A site made of exposed hydrophobic side chains and flanked by charges poses two problems: a binder has to cover the nonpolar surface closely, and leave the charged groups either paired or in water. Here that surface spanned helices, strands and loops of a DUF3846 domain-containing protein from Rhodococcus, and the binder was a helical miniprotein of 94 residues.

Target: MDAIKIDTQFNVSRVDLTAGGRSIGDGLRAEIDCRVFDVVGLTGDDDTSLDMWVDDEGMYNSTPNLAASGIARELKEDAQAYYFGTALFATSNDEGETVDLRPEHVSKVLGSLAEVAGIPMAARVQWIATRAAALGFTVPAPASASV

Starting binder: MSESLLEKIISLAKEFGLGVKEIAEILAKALGAILVEYKEETGEDDPELDEEFESLKEEMEERLKKEDEDIDTEEIKEIYDEIKEEYEERIKKR

Computed backbone of the complex, before any changes:
């Protein structure tokens, strides 16, 4: 059961919530490192919803997750100002069951994360390199990107 | 060695099996964010970023045609244009 995990240090990774045969709930608790989780509905349609899972007690025991807070602000109209601790992004179906993260939801989470990170001006070099890697070809090094 | 956040984002997109179209959307959003940040810091548009946005769009269209001559490159162009317009509207609103 595929999900995206983002911690408070901007580390982003793919996780399998059912790895080793664990239940979805056990996976959520383990990956968030919490006793009680909470769900935040971000966006969706009649068939699927993109949800963000967090520690229900995170505001008392964890630091703000700026990435998750910014993603929620972009995707949810009534988002809280801050969410705390590690966040898990997952898809639910129209019966409320957690399913594999859908491609359109992956695109929304990763696109919103790219926006929220506030890519600095110096990142033009990284931008060119990332574009080349994504397309599988070498980008010529412009004068401003030679660093 | 730490990988840049954007490089990690693209790597994850590929790991989840996203295609060139979806990766193009992510890259366009990242470039739009750079455009907004530059405008906010300097008070001016950066014509090099506008050219990079157009160059990226053209490279994506060429890449897609090589991989699948039936692909609808007008859709990719529309995605990039819509995202660029959205970001330009944000700048005006601020």
């Amino acid at each position: 059961m595929d999900a995206i995990k983002i911690d408070t240090q901007f580390n982003v990774s793919r996780v399998d919530l059912t790895a080793g045969g664990r239940s979805i709930g056990d996976g959520l608790r383990a990956e968030i490192d919490c006793r009680v989780f909470d769900v935040v509905g971000l966006t969706g349609d009649d068939d699927t919803s993109l949800d963000m899972w967090v520690d229900d007690e995170g505001m008392y025991n964890s630091t703000p997750n700026l990435a998750a807070s910014g993603i929620a602000r972009e995707l949810k109209e009534d988002a809280q100002a801050y969410y705390f601790g590690t966040a898990l992004f997952a898809t639910s179906n129209d019966e409320g069951e957690t399913v594999d993260l859908r491609p359109e939801h992956v695109s929304k989470v990763l696109g919103s994360l790219a926006e929220v990170a506030g890519i600095p001006m110096a990142a033009r070099v990284q931008w060119i390199a990332t574009r080349a890697a994504a397309l599988g070809f070498t980008v010529p090094a412009p004068a401003s990107a030679s660093v | 060695m730490s990988e840049s956040l954007l490089e990690k984002i693209i790597s994850l997109a590929k790991e989840f099996g996203l295609g060139v179209k979806e990766i193009a959307e992510i890259l366009a959003k990242a470039l739009g964010a750079i455009l907004v940040e530059y405008k906010e810091e300097t008070g001016e548009d950066d014509p090099e970023l506008d050219e990079e946005f157009e160059s990226l769009k053209e490279e994506m269209e060429e890449r897609l045609k090589k991989e699948d001559e039936d692909i609808d490159t007008e859709e990719i162009k529309e995605i990039y244009d819509e995202i660029k317009e959205e970001y330009e509207e944000r700048i005006k609103k601020r």

All structures and outcomes here were predicted computationally, so real binding may differ. Each mutant of the binder was built on and compared with the template, the best design up to that point.

## Mutant 1

I10K, L27F and A33S were made together. In binder helix 2, Leu27 had rested against target Arg131 and Ala33 against target Glu115, while Ile10 in helix 1 had no regular partner. The combination was predicted to destabilize the complex and was dropped. No reliable binding mode emerged, leaving the cause unclear.

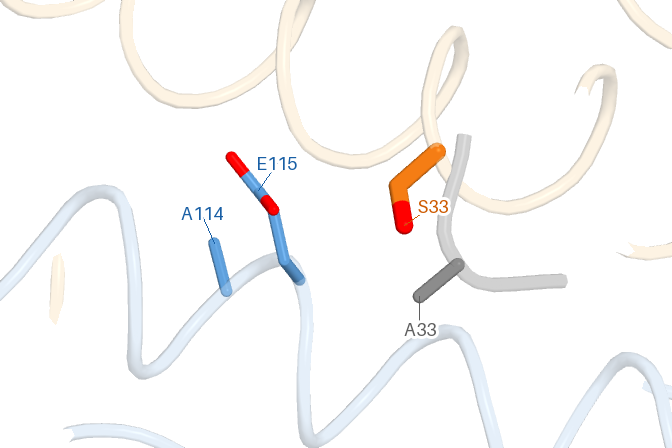
A33S is shown near target Ala114 and Glu115, with the old side chain gray, the new one orange and target residues blue. The close-ups each come from a single predicted structure, whose polar contacts are dashed; the text follows the consensus of the predictions, so the two can differ.

## Mutant 2

A30E, Y38V and R63L replaced an alanine that grazed target Ala114, a tyrosine lying against target Met121 and an arginine hydrogen-bonded to the backbone of target Leu135. Predicted stability fell, and the template was kept. The mutant could not be placed with confidence. A charge beside nonpolar surface, or the loss of either longer side chain, may have contributed.

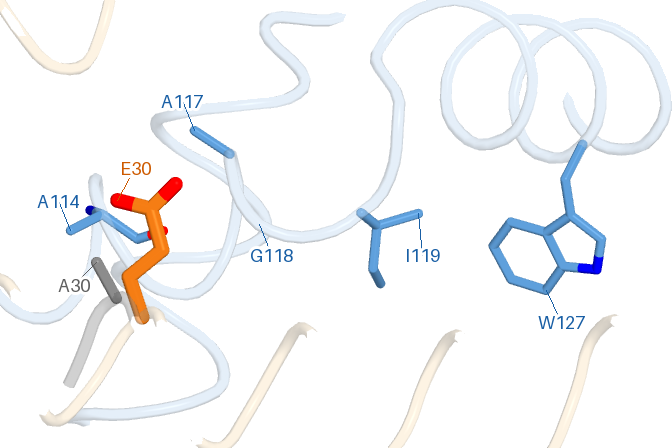
A30E is shown with target Ala114, Ile119 and Trp127.

## Mutant 3

This mutant combined F16W, L18M, V20A and K29A. Binder Phe16 had nestled among target Ile4, Arg14, Leu101 and Val106, and the loop residue Leu18 had covered target Pro103, Val106 and Ser107. Lys29 met target Gly111, whereas Val20 made no lasting contact.

The set was predicted to destabilize the complex greatly and was discarded. Its placement was uncertain. Tryptophan may have been too bulky for the hydrophobic cluster, although that substitution was not isolated.

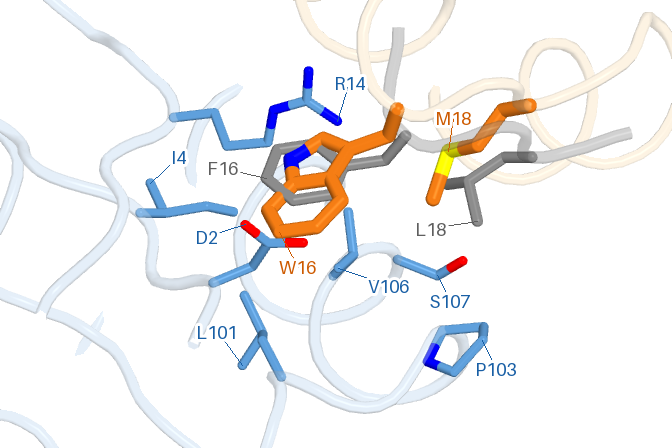
F16W and L18M are shown with target Ile4, Arg14, Leu101, Pro103 and Val106.

## Mutant 4

Of the residues changed by I10V, L18F, L31V and Y87A, only Leu18 had consistently touched the target, at Pro103, Val106 and Ser107. The prediction was a less stable complex, so the starting design remained the template. With no dependable arrangement to inspect, crowding at the loop and looser packing within the binder were both plausible causes.

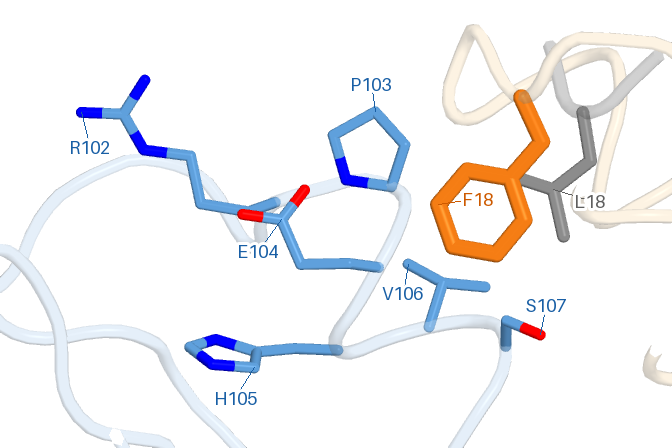
L18F is overlaid on the template's pose near target Pro103, Val106 and Ser107.

## Mutant 5

A30G, G32M and I34N all lay in helix 2. Ala30 had brushed target Ala114 and Ile34 target Ile119, while Gly32 had no regular partner. Together they were predicted to stabilize the complex, and this mutant became the template.

The binder shifted, bringing Gly30 lightly against target Ala114, Glu115, Gly118 and Ile119, and Asn34 against target Gly118, Ile119 and Arg124, also lightly. Binder Leu56 gained contact with target Met121, and binder Glu15 lost a backbone hydrogen bond to target Arg14. The benefit may have come from reseating the helix.

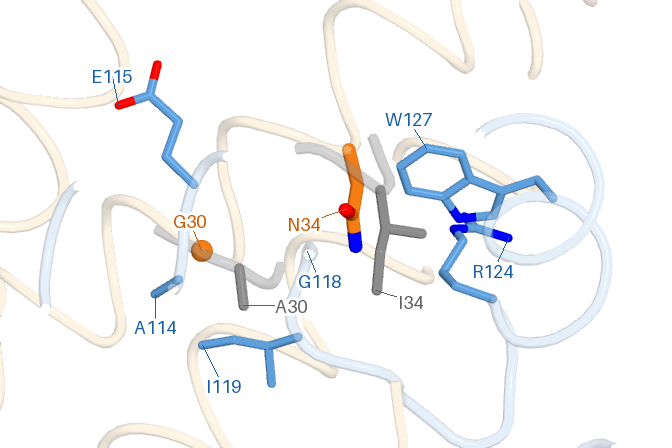
I34N and A30G are shown with target Ala114, Gly118, Ile119 and Arg124.

## Mutant 6

F16V alone removed the helix 1 ring that had sat among target Ile4, Arg14, Leu101 and Val106. A large destabilization was predicted, and phenylalanine was retained. The mutant had no convincing bound position. Valine was probably too short to fill this recess, and its β-branching is also less suited to a helix.

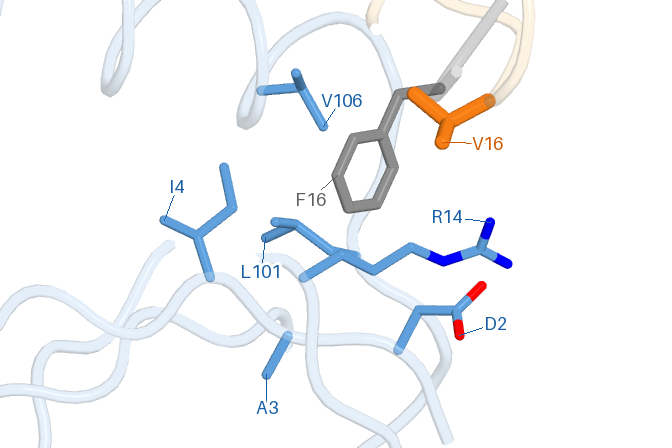
F16V is overlaid on the template's pose among target Ile4, Arg14, Leu101 and Val106.

## Mutant 7

L31F, E37D and E41A altered helix 2, where Leu31 now lay against target Met121 and both glutamates skimmed target Trp127. Predicted stability was essentially unchanged, and the template stayed.

Phe31 contacted target Pro120 and Met121 and formed a hydrogen bond between its backbone and that of target Ile119. Asp37 grazed target Val139, and Ala41 target Phe137 and Thr138. These new contacts brought no evident net benefit.

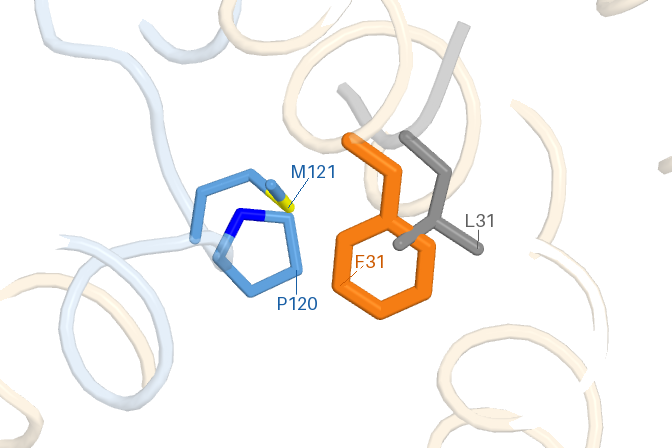
L31F is shown with target Pro120 and Met121.

## Mutant 8

E3M, I9F, E37P and E52G spanned three helices. Ile9 had packed against target Leu113 and Ala114, and Glu52 against target Ala123 and Arg124. Glu3 and Glu37 only just reached target Pro120 and Trp127, respectively.

The mutant was predicted to destabilize the complex severely and was set aside. No trustworthy pose resulted. Phenylalanine may have overfilled the space against the target helix, while proline and glycine could have weakened the binder's own helices.

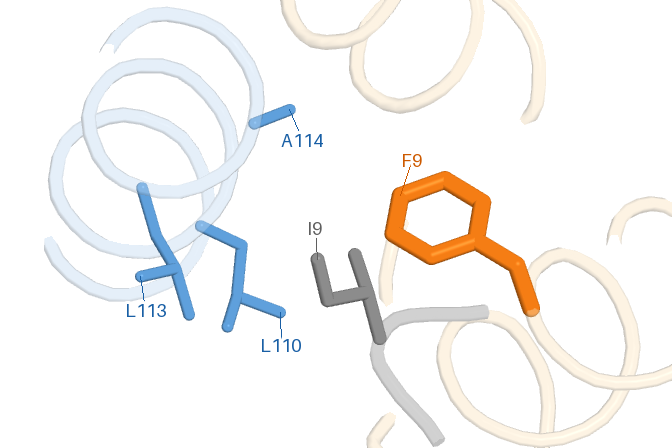
I9F is overlaid on the template's pose beside target Leu110, Leu113 and Ala114.

## Mutant 9

K29N shortened a helix 2 side chain that had lain over target Gly111. It was predicted to destabilize the complex, so lysine stayed. Asn29 made only a glancing contact with target Glu115. Lysine's long aliphatic stem probably covered the surface left open by the glycine better than a short amide could.

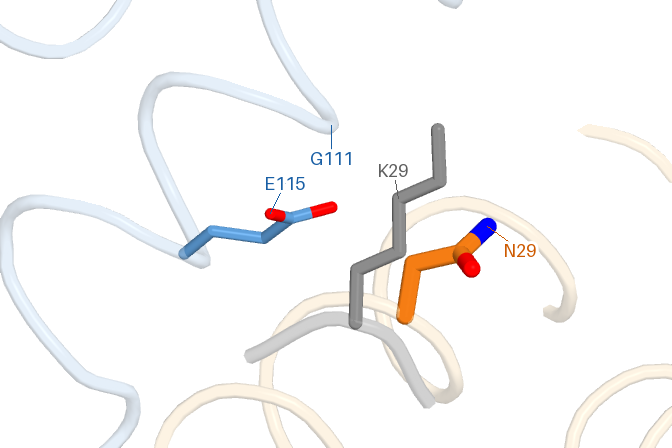
K29N is shown with target Gly111 and Glu115.

## Mutant 10

K77R exchanged one positive residue for another at a helix 4 position with no persistent target contact. The effect on predicted stability was negligible, and it was not adopted. Arg77 likewise stayed off the interface, although the binder moved and its Leu56 lost contact with target Met121.

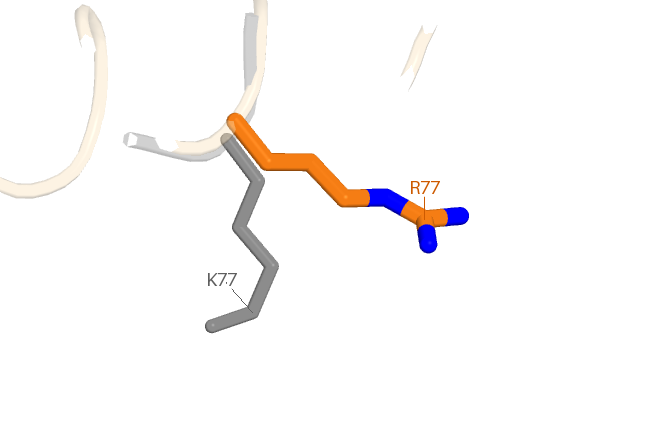
K77R is shown with the old binder overlaid on the new pose and no target residue close enough to draw.

## Mutant 11

E88L replaced a helix 4 glutamate that had no regular partner on the target. It was predicted to stabilize the complex and was carried forward. Leu88 found no partner either, so the contacts did not explain the gain.

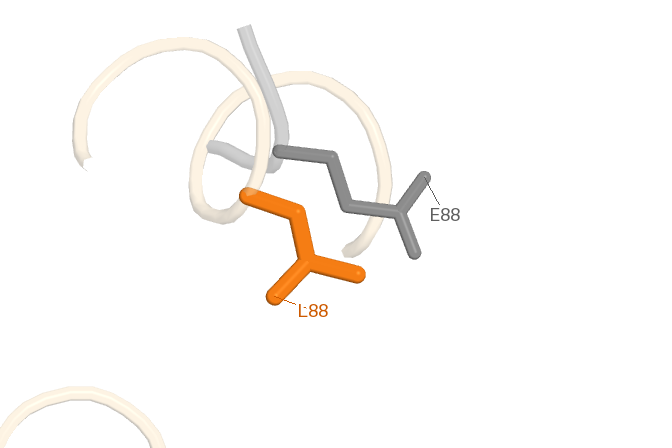
E88L is shown with the old binder overlaid on the new pose and no target residue within drawing range.

## Mutant 12

L12I, E15K, E25M and R90Y came together. Leu12 had lain along target strand residues Val12, Ser13 and Arg14, and Glu15 had held that arginine through packing, a salt bridge and a backbone hydrogen bond, present again in this template. Glu25 brushed target Ser107, and Arg90 paired with target Glu74 and Glu115.

Predicted stability dropped sharply, and none was kept. The binding geometry was unresolved. Repulsion between Lys15 and target Arg14 was a plausible contributor, as was a poorer fit of isoleucine on the strand.

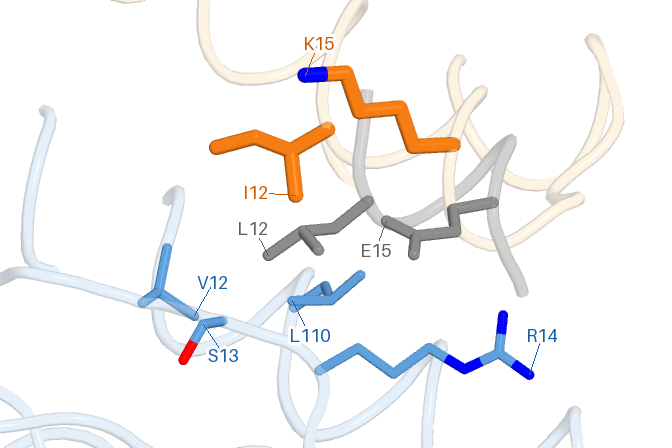
L12I and E15K are overlaid on the template's pose beside target Val12, Ser13 and Arg14.

## Mutant 13

Y87H changed a helix 4 tyrosine that leaned on target Glu115 and hydrogen-bonded to it. The substitution was predicted to stabilize the complex and entered the template. His87 kept the hydrogen bond. Its smaller polar ring may have suited the carboxylate better, though no added contact accounted for the gain.

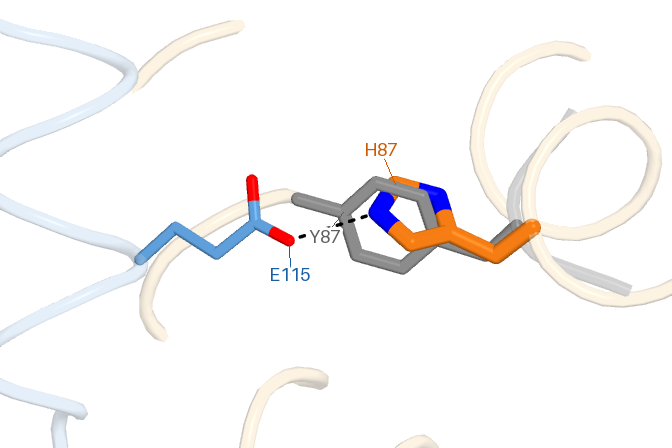
Y87H is shown beside target Glu115, with the old binder overlaid on the new pose.

## Mutant 14

S4E, E44R, L56S and R90L were combined. Ser4 had no steady partner, but the loop residue Glu44 had formed a salt bridge with target Arg131 and touched target Leu135. Leu56 rested on target Arg124, and Arg90 paired with target Glu115.

A more stable complex was predicted, and all four were carried forward. None of the new side chains consistently reached the target. The binder shifted, its Ala33 meeting target Gly118 and its Glu37 meeting target Ile119, while its Leu6, Gly30 and Leu31 lost contacts with that isoleucine. The new seating may have outweighed the lost salt bridges.

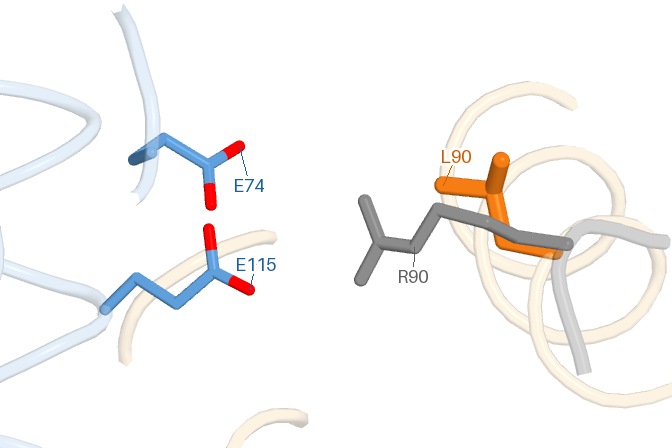
R90L is shown with target Glu74 and Glu115.

## Mutant 15

K8M removed the charge from a helix 1 residue lying against target Val12. It was predicted to destabilize the complex and was rejected. Met8 only skimmed target Phe10 and Val12, and the binder moved, parting its Glu37 from target Ile119. Lysine may have suited this spot by packing with its stem while keeping its tip in water.

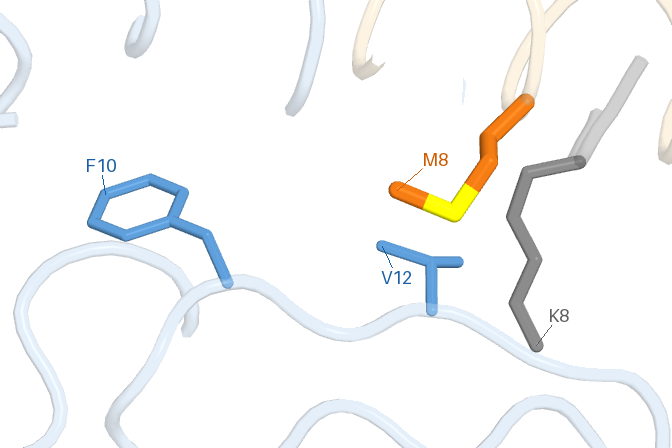
K8M is shown with target Phe10 and Val12.

## Mutant 16

S2D altered a serine near the binder's N terminus that had no lasting target contact. Predicted stability stayed about level, and the template was retained. Asp2 touched target Ala117 and made a backbone-to-backbone hydrogen bond with it, but binder Met1 lost its own contact there, suggesting an even trade.

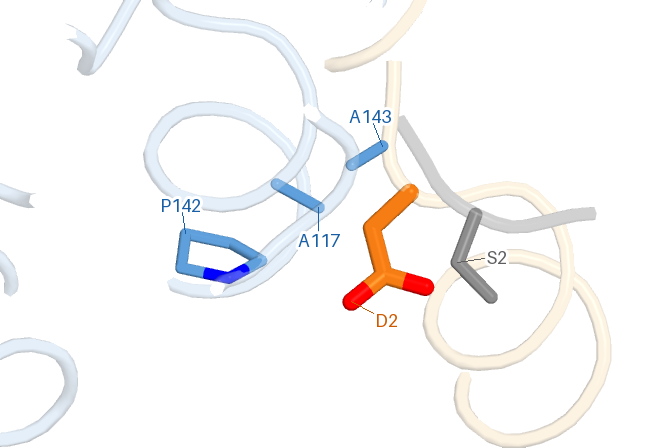
S2D is shown with target Ala117, Pro142 and Ala143.

## The resulting design

Mutant 14 was the best overall, carrying S4E, A30G, G32M, I34N, E44R, L56S, Y87H, E88L and R90L. Its complex was predicted to be far more stable than the starting one, with a confidently modelled interface.

Final binder: MSEELLEKIISLAKEFGLGVKEIAEILAKGLMANLVEYKEETGRDDPELDEEFESSKEEMEERLKKEDEDIDTEEIKEIYDEIKEEHLELIKKR

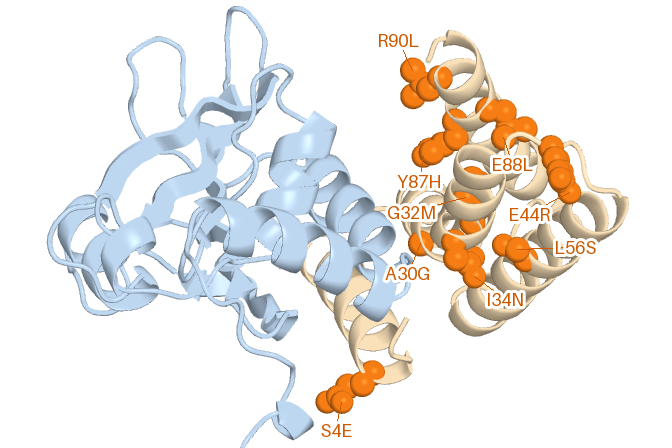
The whole final complex is shown with the target pale blue, the binder pale orange and side chains that differ from the start as orange spheres.

The predictions favored a hydrophobic face on helix 1 and the following loop: Ile9 against target Leu110, Leu113 and Ala114, Leu12 along the target strand, Leu18 over target Pro103 and Val106, and the Phe16 ring among target Ile4, Leu101 and Val106. Around it, they favored long lysines at binder positions 8 and 29 and histidine at 87 to hydrogen-bond with target Glu115. Binder Glu15 remained paired with target Arg14, while binder Ala33, Asn34 and Glu37 lay along target Gly118 to Pro120.

Single substitutions argued against valine at binder position 16, asparagine at 29 and methionine at 8. Combined mutants suggested, less firmly, avoiding larger rings at 9, 16 and 18, a positive charge at 15 and proline in helix 2. Extra peripheral contacts alone did not ensure a gain in predicted stability.